The starting design was a nanobody whose three CDR loops lay across a mostly helical face of a DUF3791 domain-containing protein from Bacteroidales.

Target sequence: MTREHVEYITAVIGTLSLMLGVSSSCIYNRINAAGIIDGYLVKCYDVLHTFSLEYVAQDIIDIMKRKGLEIC

Starting nanobody: QVQLVESGGRLVQTGGSLRLSCAASGDTFDIVLMGWFRQAPGKEREFVAAILWSGGYTYYADSVAGRFTISRDNAKNTVALQMNSLKPEDTAIYYCAAKVLGPDLRFYDYWGQGTQVTVSS

Residues are numbered sequentially along each chain, not by an antibody scheme. CDR1 sat against target Y40, C44, I63 and R66, while CDR2 covered target T50, F51 and Y55 and hydrogen-bonded to D59 and D62. CDR3 reached target G35, I36, G39, Y40 and K67, and the binder's framework F47 rested on target V47. All structures and effects on binding were computed, and none was measured. Each step mutated the parent, the best design up to that point.

The first step was Y59I in CDR2, where the tyrosine lay against target T50 and F51. The mutation was predicted to be helpful and became the parent. Isoleucine kept the same partners, suggesting that this patch needed nonpolar contact but neither a ring nor a hydroxyl.

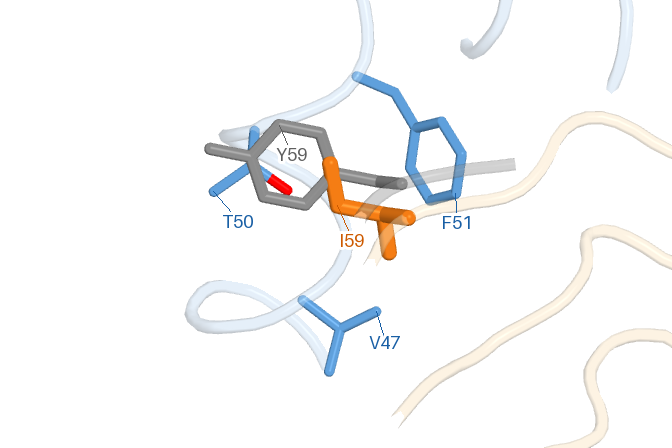
Binder Y59I near target V47, T50 and F51, with the old side chain gray, the new one orange and target residues blue. Dashes in these pictures mark polar contacts in a single prediction; some don't hold up in repeat predictions, and the text doesn't count them.

L52F changed a CDR2 leucine that touched target F51 and D59. It was computed to be strongly unfavorable and was dropped. The variant could not be placed reliably, perhaps because a rigid ring did not fit the leucine's space.

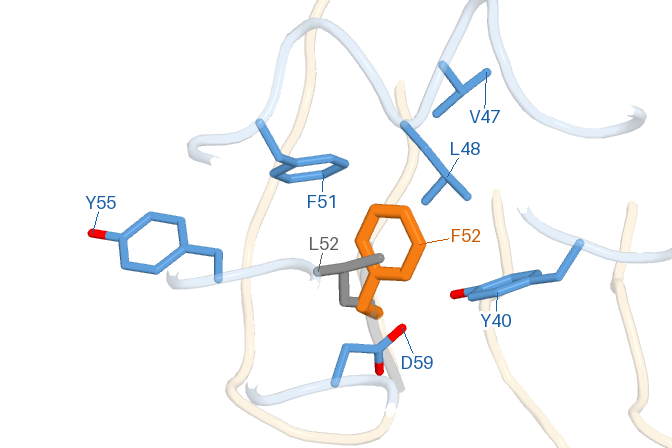
Binder L52F overlaid on the parent's pose, near target L48, F51 and D59.

G102W put a tryptophan in CDR3, where glycine only grazed target K67. The prediction was that it was very harmful, and the parent stayed. No dependable pose emerged. The loop may have needed glycine's flexibility or small size.

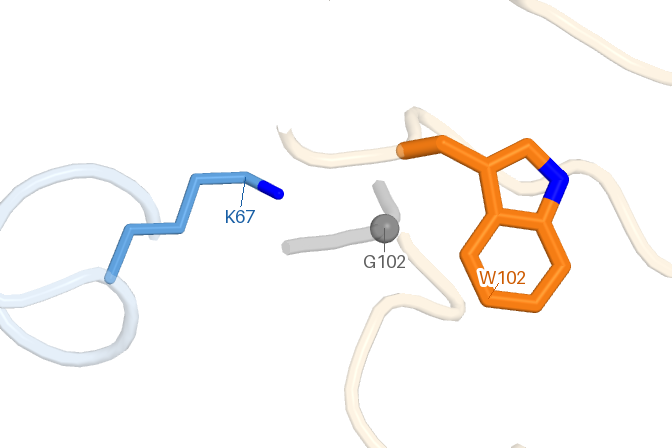
Binder G102W beside target K67.

The next step combined S54A and G55S in CDR2 with R106N and F107V in CDR3. Binder S54 touched target D62 and hydrogen-bonded to R66, F107 lay on target G35, I36, G39 and Y40, and binder G55 and R106 had no lasting partners. The set was computed to be favorable and was carried forward. Binder A54 packed against target D62 and I63, and S55 hydrogen-bonded to target D59 through both backbone and side chain. Binder V107 met target G39 and K43, which N106 also brushed. Binder L33 and L52 gained target V47 and L48, respectively, while some contacts elsewhere lapsed. The new bonds to the aspartate plausibly helped, but no mutation was tested alone.

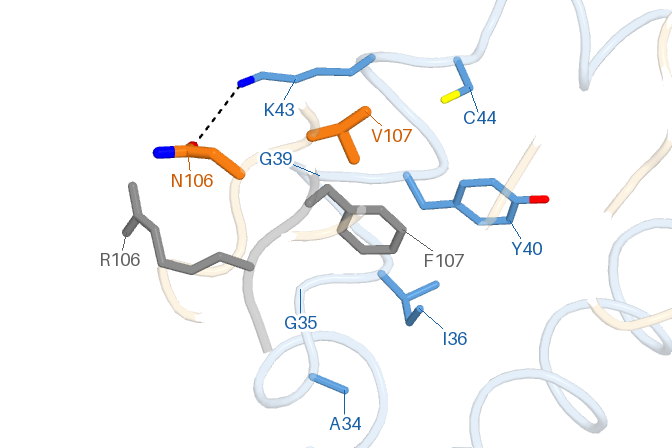
Binder F107V and R106N near target G35, I36, G39, Y40 and K43.

L105G removed a CDR3 side chain that now rested on target A34 and G35. It was predicted to be harmless but no improvement, so it was not kept. Glycine barely reached those residues and target G39, while binder V32 picked up target I63 and L101 picked up G35. The leucine's contacts were apparently minor or easily replaced.

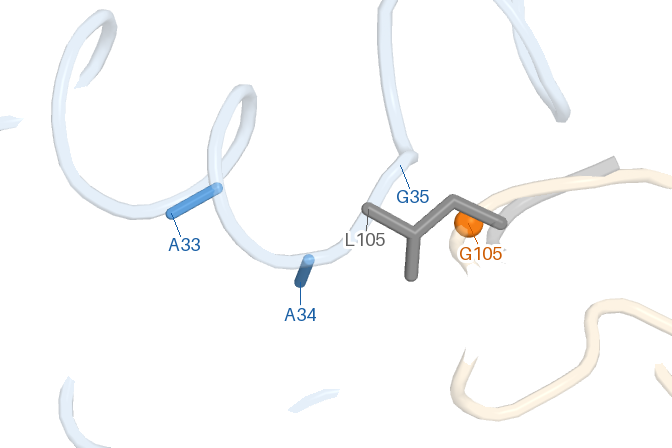
Binder L105G beside target A33, A34 and G35.

In CDR1, L33W replaced the leucine lying on target C44 and V47. This was computed to be highly unfavorable and was discarded. The complex had no trustworthy pose, probably because the indole was too large to sit against the helix.

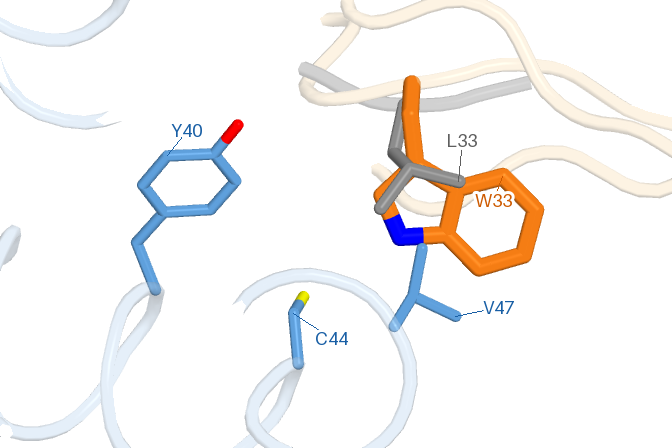
Binder L33W overlaid on the parent's pose, near target Y40, C44 and V47.

F29K, V32T and L33G in CDR1 then came together with L52V in CDR2. In the parent, F29 touched target R66, V32 touched Y40, L33 touched C44 and V47, and L52 touched L48, F51 and D59. The combination was predicted to be very harmful and was set aside. Its placement was uncertain. Each mutation shrank a hydrophobic side chain or made it polar, so lost packing was a likely cause, though the blame could not be divided.

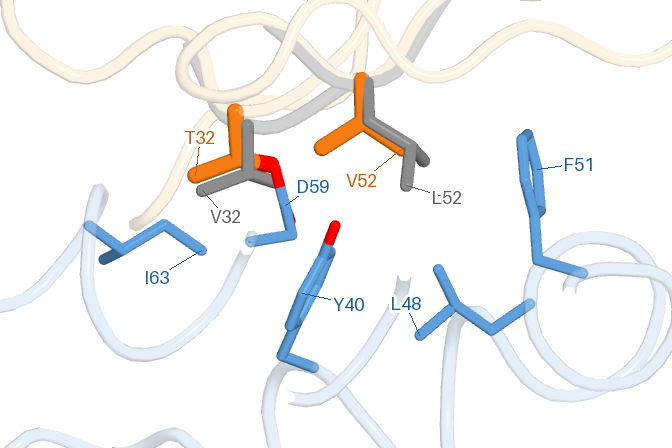
Binder L52V and V32T overlaid on the parent's pose, near target Y40, L48, F51 and D59.

Another step paired L33I in CDR1 with K99A in CDR3. Both old residues contacted target C44, and the leucine also contacted V47. The pair was computed to be strongly favorable and became the parent. Binder I33 spanned target Y40, C44 and V47, whereas A99 hardly touched C44. The backbone of binder V100 gained a hydrogen bond to target K43, F29 reached target K67, and L101 reached I36. Binder L105 and V107 let go of target G35 and G39, respectively. Isoleucine may have fitted the helix better, and removing a lysine near target K43 may have let CDR3 settle, but the two effects were not separated.

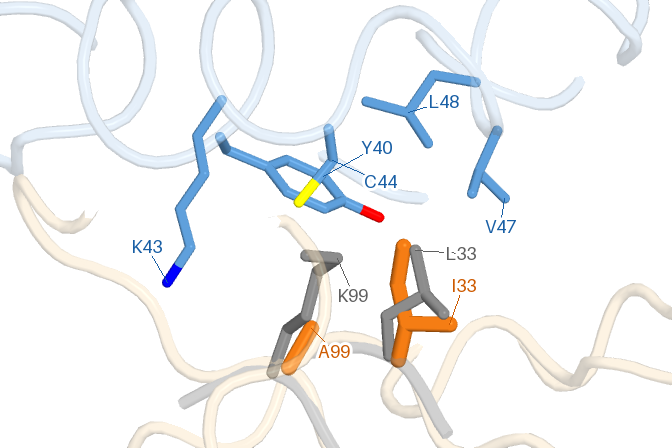
Binder L33I and K99A near target Y40, K43, C44 and V47.

L52K and A54K in CDR2 were tried with G102W and D109Q in CDR3. Binder L52 lay on target L48, F51 and D59, and A54 on target D62 and I63. Binder G102 now shared a backbone hydrogen bond with target G39, and D109 formed a salt bridge with target K43. Predicted to be severely harmful, the set was dropped. No reliable pose was found. G102W had been damaging alone in an earlier parent, and lysines on partly nonpolar surfaces may have added to the cost.

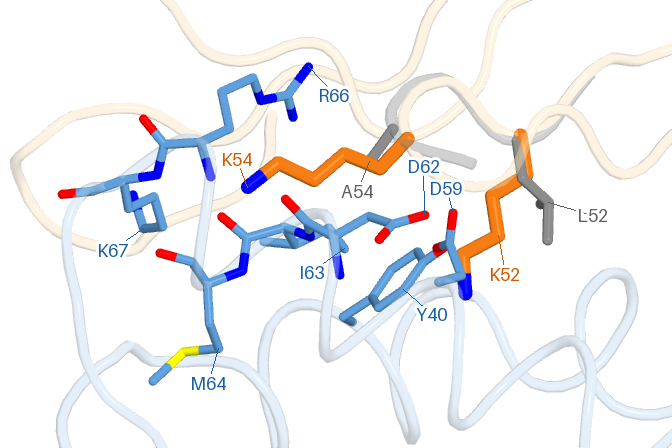
Binder L52K and A54K overlaid on the parent's pose, near target Y40, D59, D62 and I63.

L101W enlarged the CDR3 leucine that sat on target I36, G39 and Y40. It was computed to be unfavorable, and leucine stayed. The tryptophan kept target I36 and Y40 and reached I63 and K67, but left G39. Target K67 also lost its contact with binder F29 and its salt bridge with binder D30, so the ring seemed to gain its reach at the expense of CDR1.

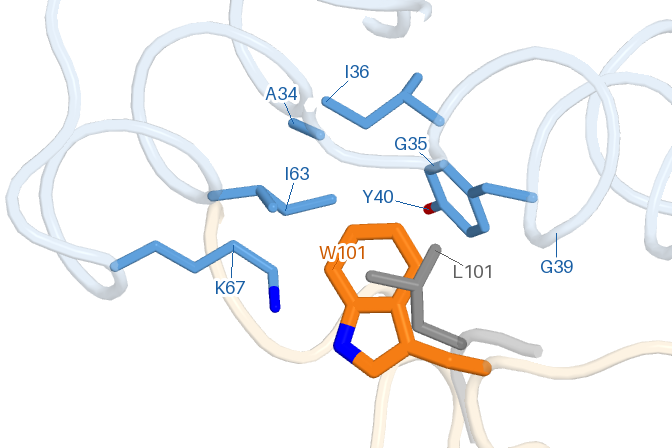
Binder L101W among target I36, G39, Y40, I63 and K67.

W53D and A54E in CDR2 were combined with D104Y and V107M in CDR3. Binder W53 and D104 only skimmed target R66 and K43, respectively, while A54 touched target D62 and I63, and V107 now touched C44. This step was predicted to be very harmful and was not kept. The pose was indeterminate. Repulsion between the new carboxylates and target D59 and D62 was one possible reason.

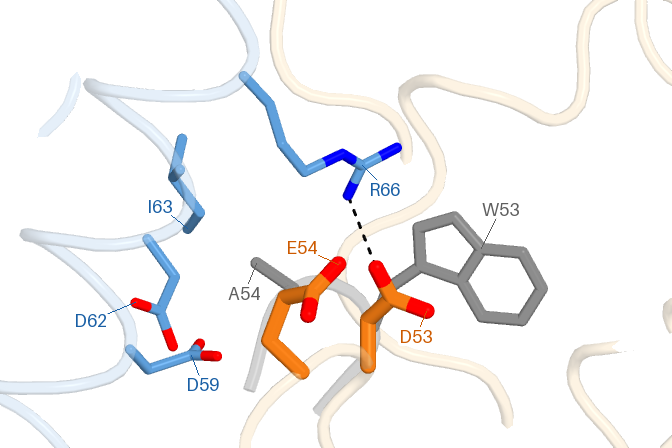
Binder A54E and W53D near target D59, D62, I63 and R66.

I31W and I33Y in CDR1 came next, along with N106Y and V107I in CDR3. The I31 backbone hydrogen-bonded to target R66, and I33 covered target Y40, C44 and V47. Binder N106 grazed target K43, and V107 met C44. The result was computed to be strongly unfavorable, leaving the parent unchanged. There was no credible pose to inspect. An aromatic residue at binder position 33 echoed L33W, although any of the added bulk could have interfered.

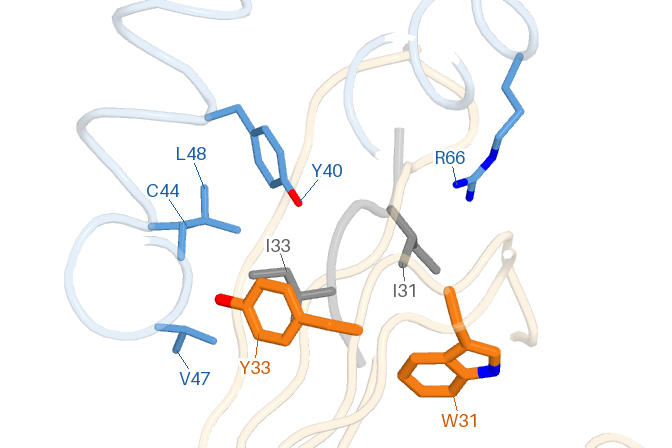
Binder I33Y and I31W overlaid on the parent's pose, near target Y40, C44, V47 and R66.

S55K and G102N altered the CDR2 serine bonded to target D59 and the CDR3 glycine bonded to the backbone of target G39. Together they were predicted to be very harmful and were discarded. Binder K55 kept the backbone bond to target D59 but lost the side-chain one, touched target Q58 and formed a salt bridge with D62. Binder N102 bonded to target K43 instead of G39. The new polar contacts apparently did not make up for the close-range bonds they replaced, though either mutation could have been responsible.

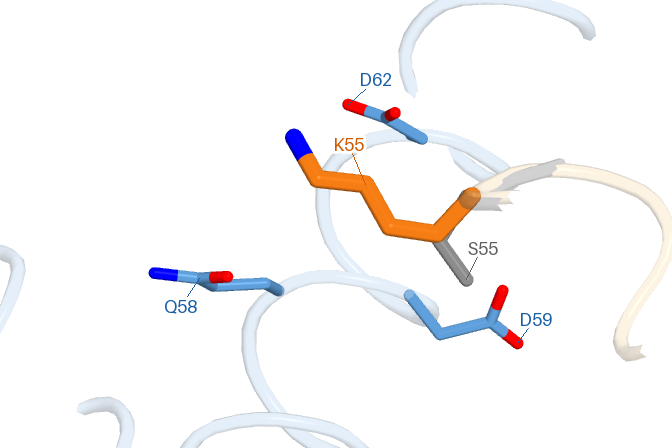
Binder S55K near target Q58, D59 and D62.

L52R returned to the CDR2 leucine on target L48, F51 and D59. It was computed to be highly unfavorable and was dropped. No convincing pose remained. Despite the nearby aspartate, a long charged side chain seemed a poor match for this largely hydrophobic site.

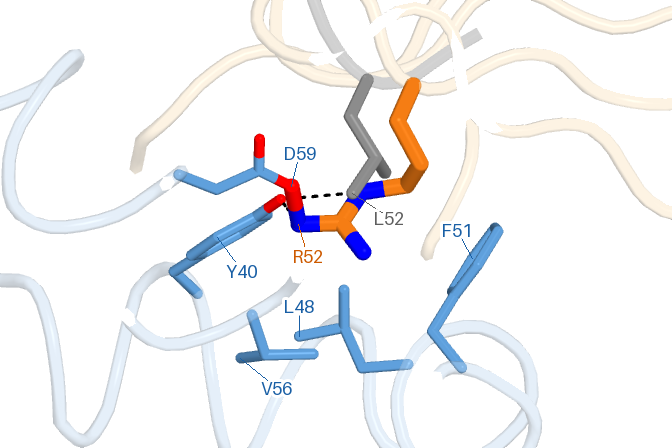
Binder L52R overlaid on the parent's pose, near target Y40, L48, F51 and D59.

D30E lengthened the CDR1 residue that formed a salt bridge with target K67. It was predicted to be harmless, with no gain, so aspartate stayed. Glutamate kept the bridge, probably because the flexible lysine could meet either length.

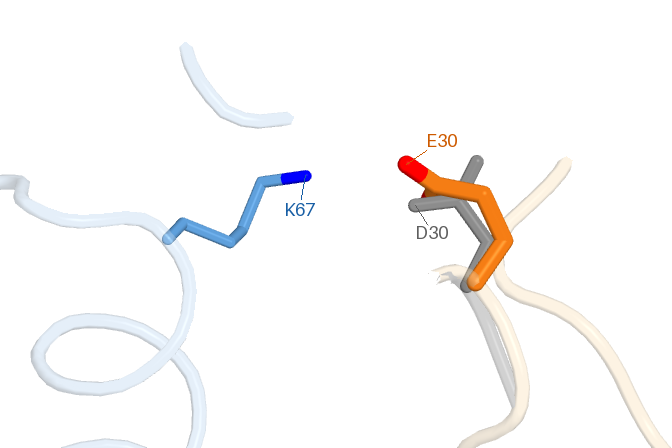
Binder D30E beside target K67.

N106S shortened a CDR3 asparagine that lightly touched target K43. The computed effect was neutral, and the parent was retained. Serine made the same faint contact, as would suit a peripheral position.

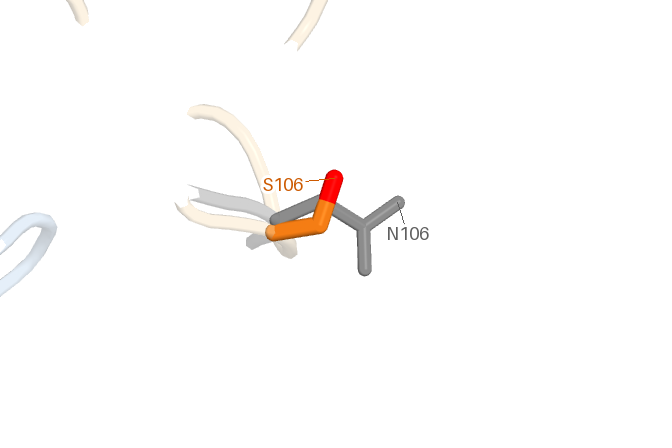
Binder N106S, with no target residue close enough to be drawn.

D109E extended the CDR3 aspartate paired with target K43. This was predicted to be harmless without being helpful, and it was not adopted. Glutamate only brushed the lysine, suggesting that this salt bridge contributed little.

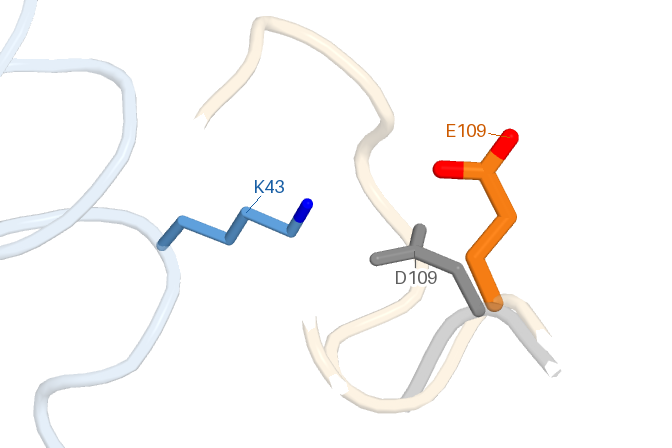
Binder D109E beside target K43.

The best design was the parent produced by L33I and K99A, which also carried S54A, G55S, Y59I, R106N and F107V. It was computed to be far more favorable than the start, with a confidently predicted interface.

Final sequence: QVQLVESGGRLVQTGGSLRLSCAASGDTFDIVIMGWFRQAPGKEREFVAAILWASGYTIYADSVAGRFTISRDNAKNTVALQMNSLKPEDTAIYYCAAAVLGPDLNVYDYWGQGTQVTVSS

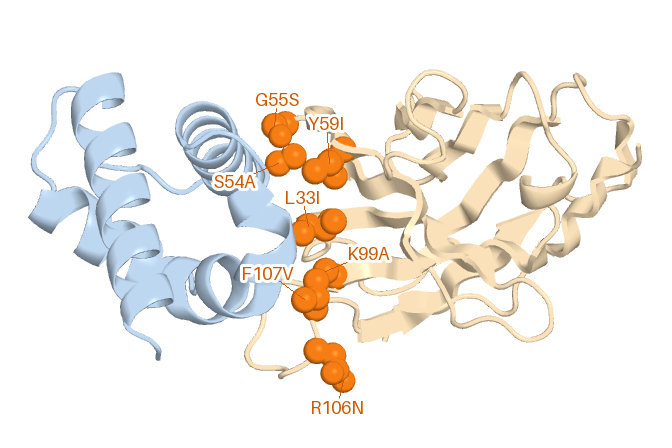
The final complex, with the target pale blue, the binder pale orange and side chains that differ from the start shown as orange spheres.

Against this target, the predictions favored medium-sized aliphatic side chains on the nonpolar patches. These were binder I33 on target Y40, C44 and V47, L52 on target L48 and F51, I59 on target T50 and F51, and L101 on target I36, G39 and Y40. Small residues suited the close approaches: binder A54 by target D62 and I63, S55 bonded to target D59, G102 against the backbone of target G39, and A99 near C44. Support for I33, A54, S55 and A99 came only from combined mutations. Backbone bonds from binder I31 to target R66 and from V100 to target K43 completed the fit. Either acidic residue served at binder positions 30 and 109, and positions 105 and 106 tolerated smaller side chains.

The predictions disfavored tryptophan at binder positions 33, 101 and 102, and phenylalanine or arginine at 52. Every variant with a charged residue at binder position 53, 54 or 55 also fared badly, although each carried other mutations. Overall, a snug fit that preserved backbone hydrogen bonds was favored over added bulk or charge.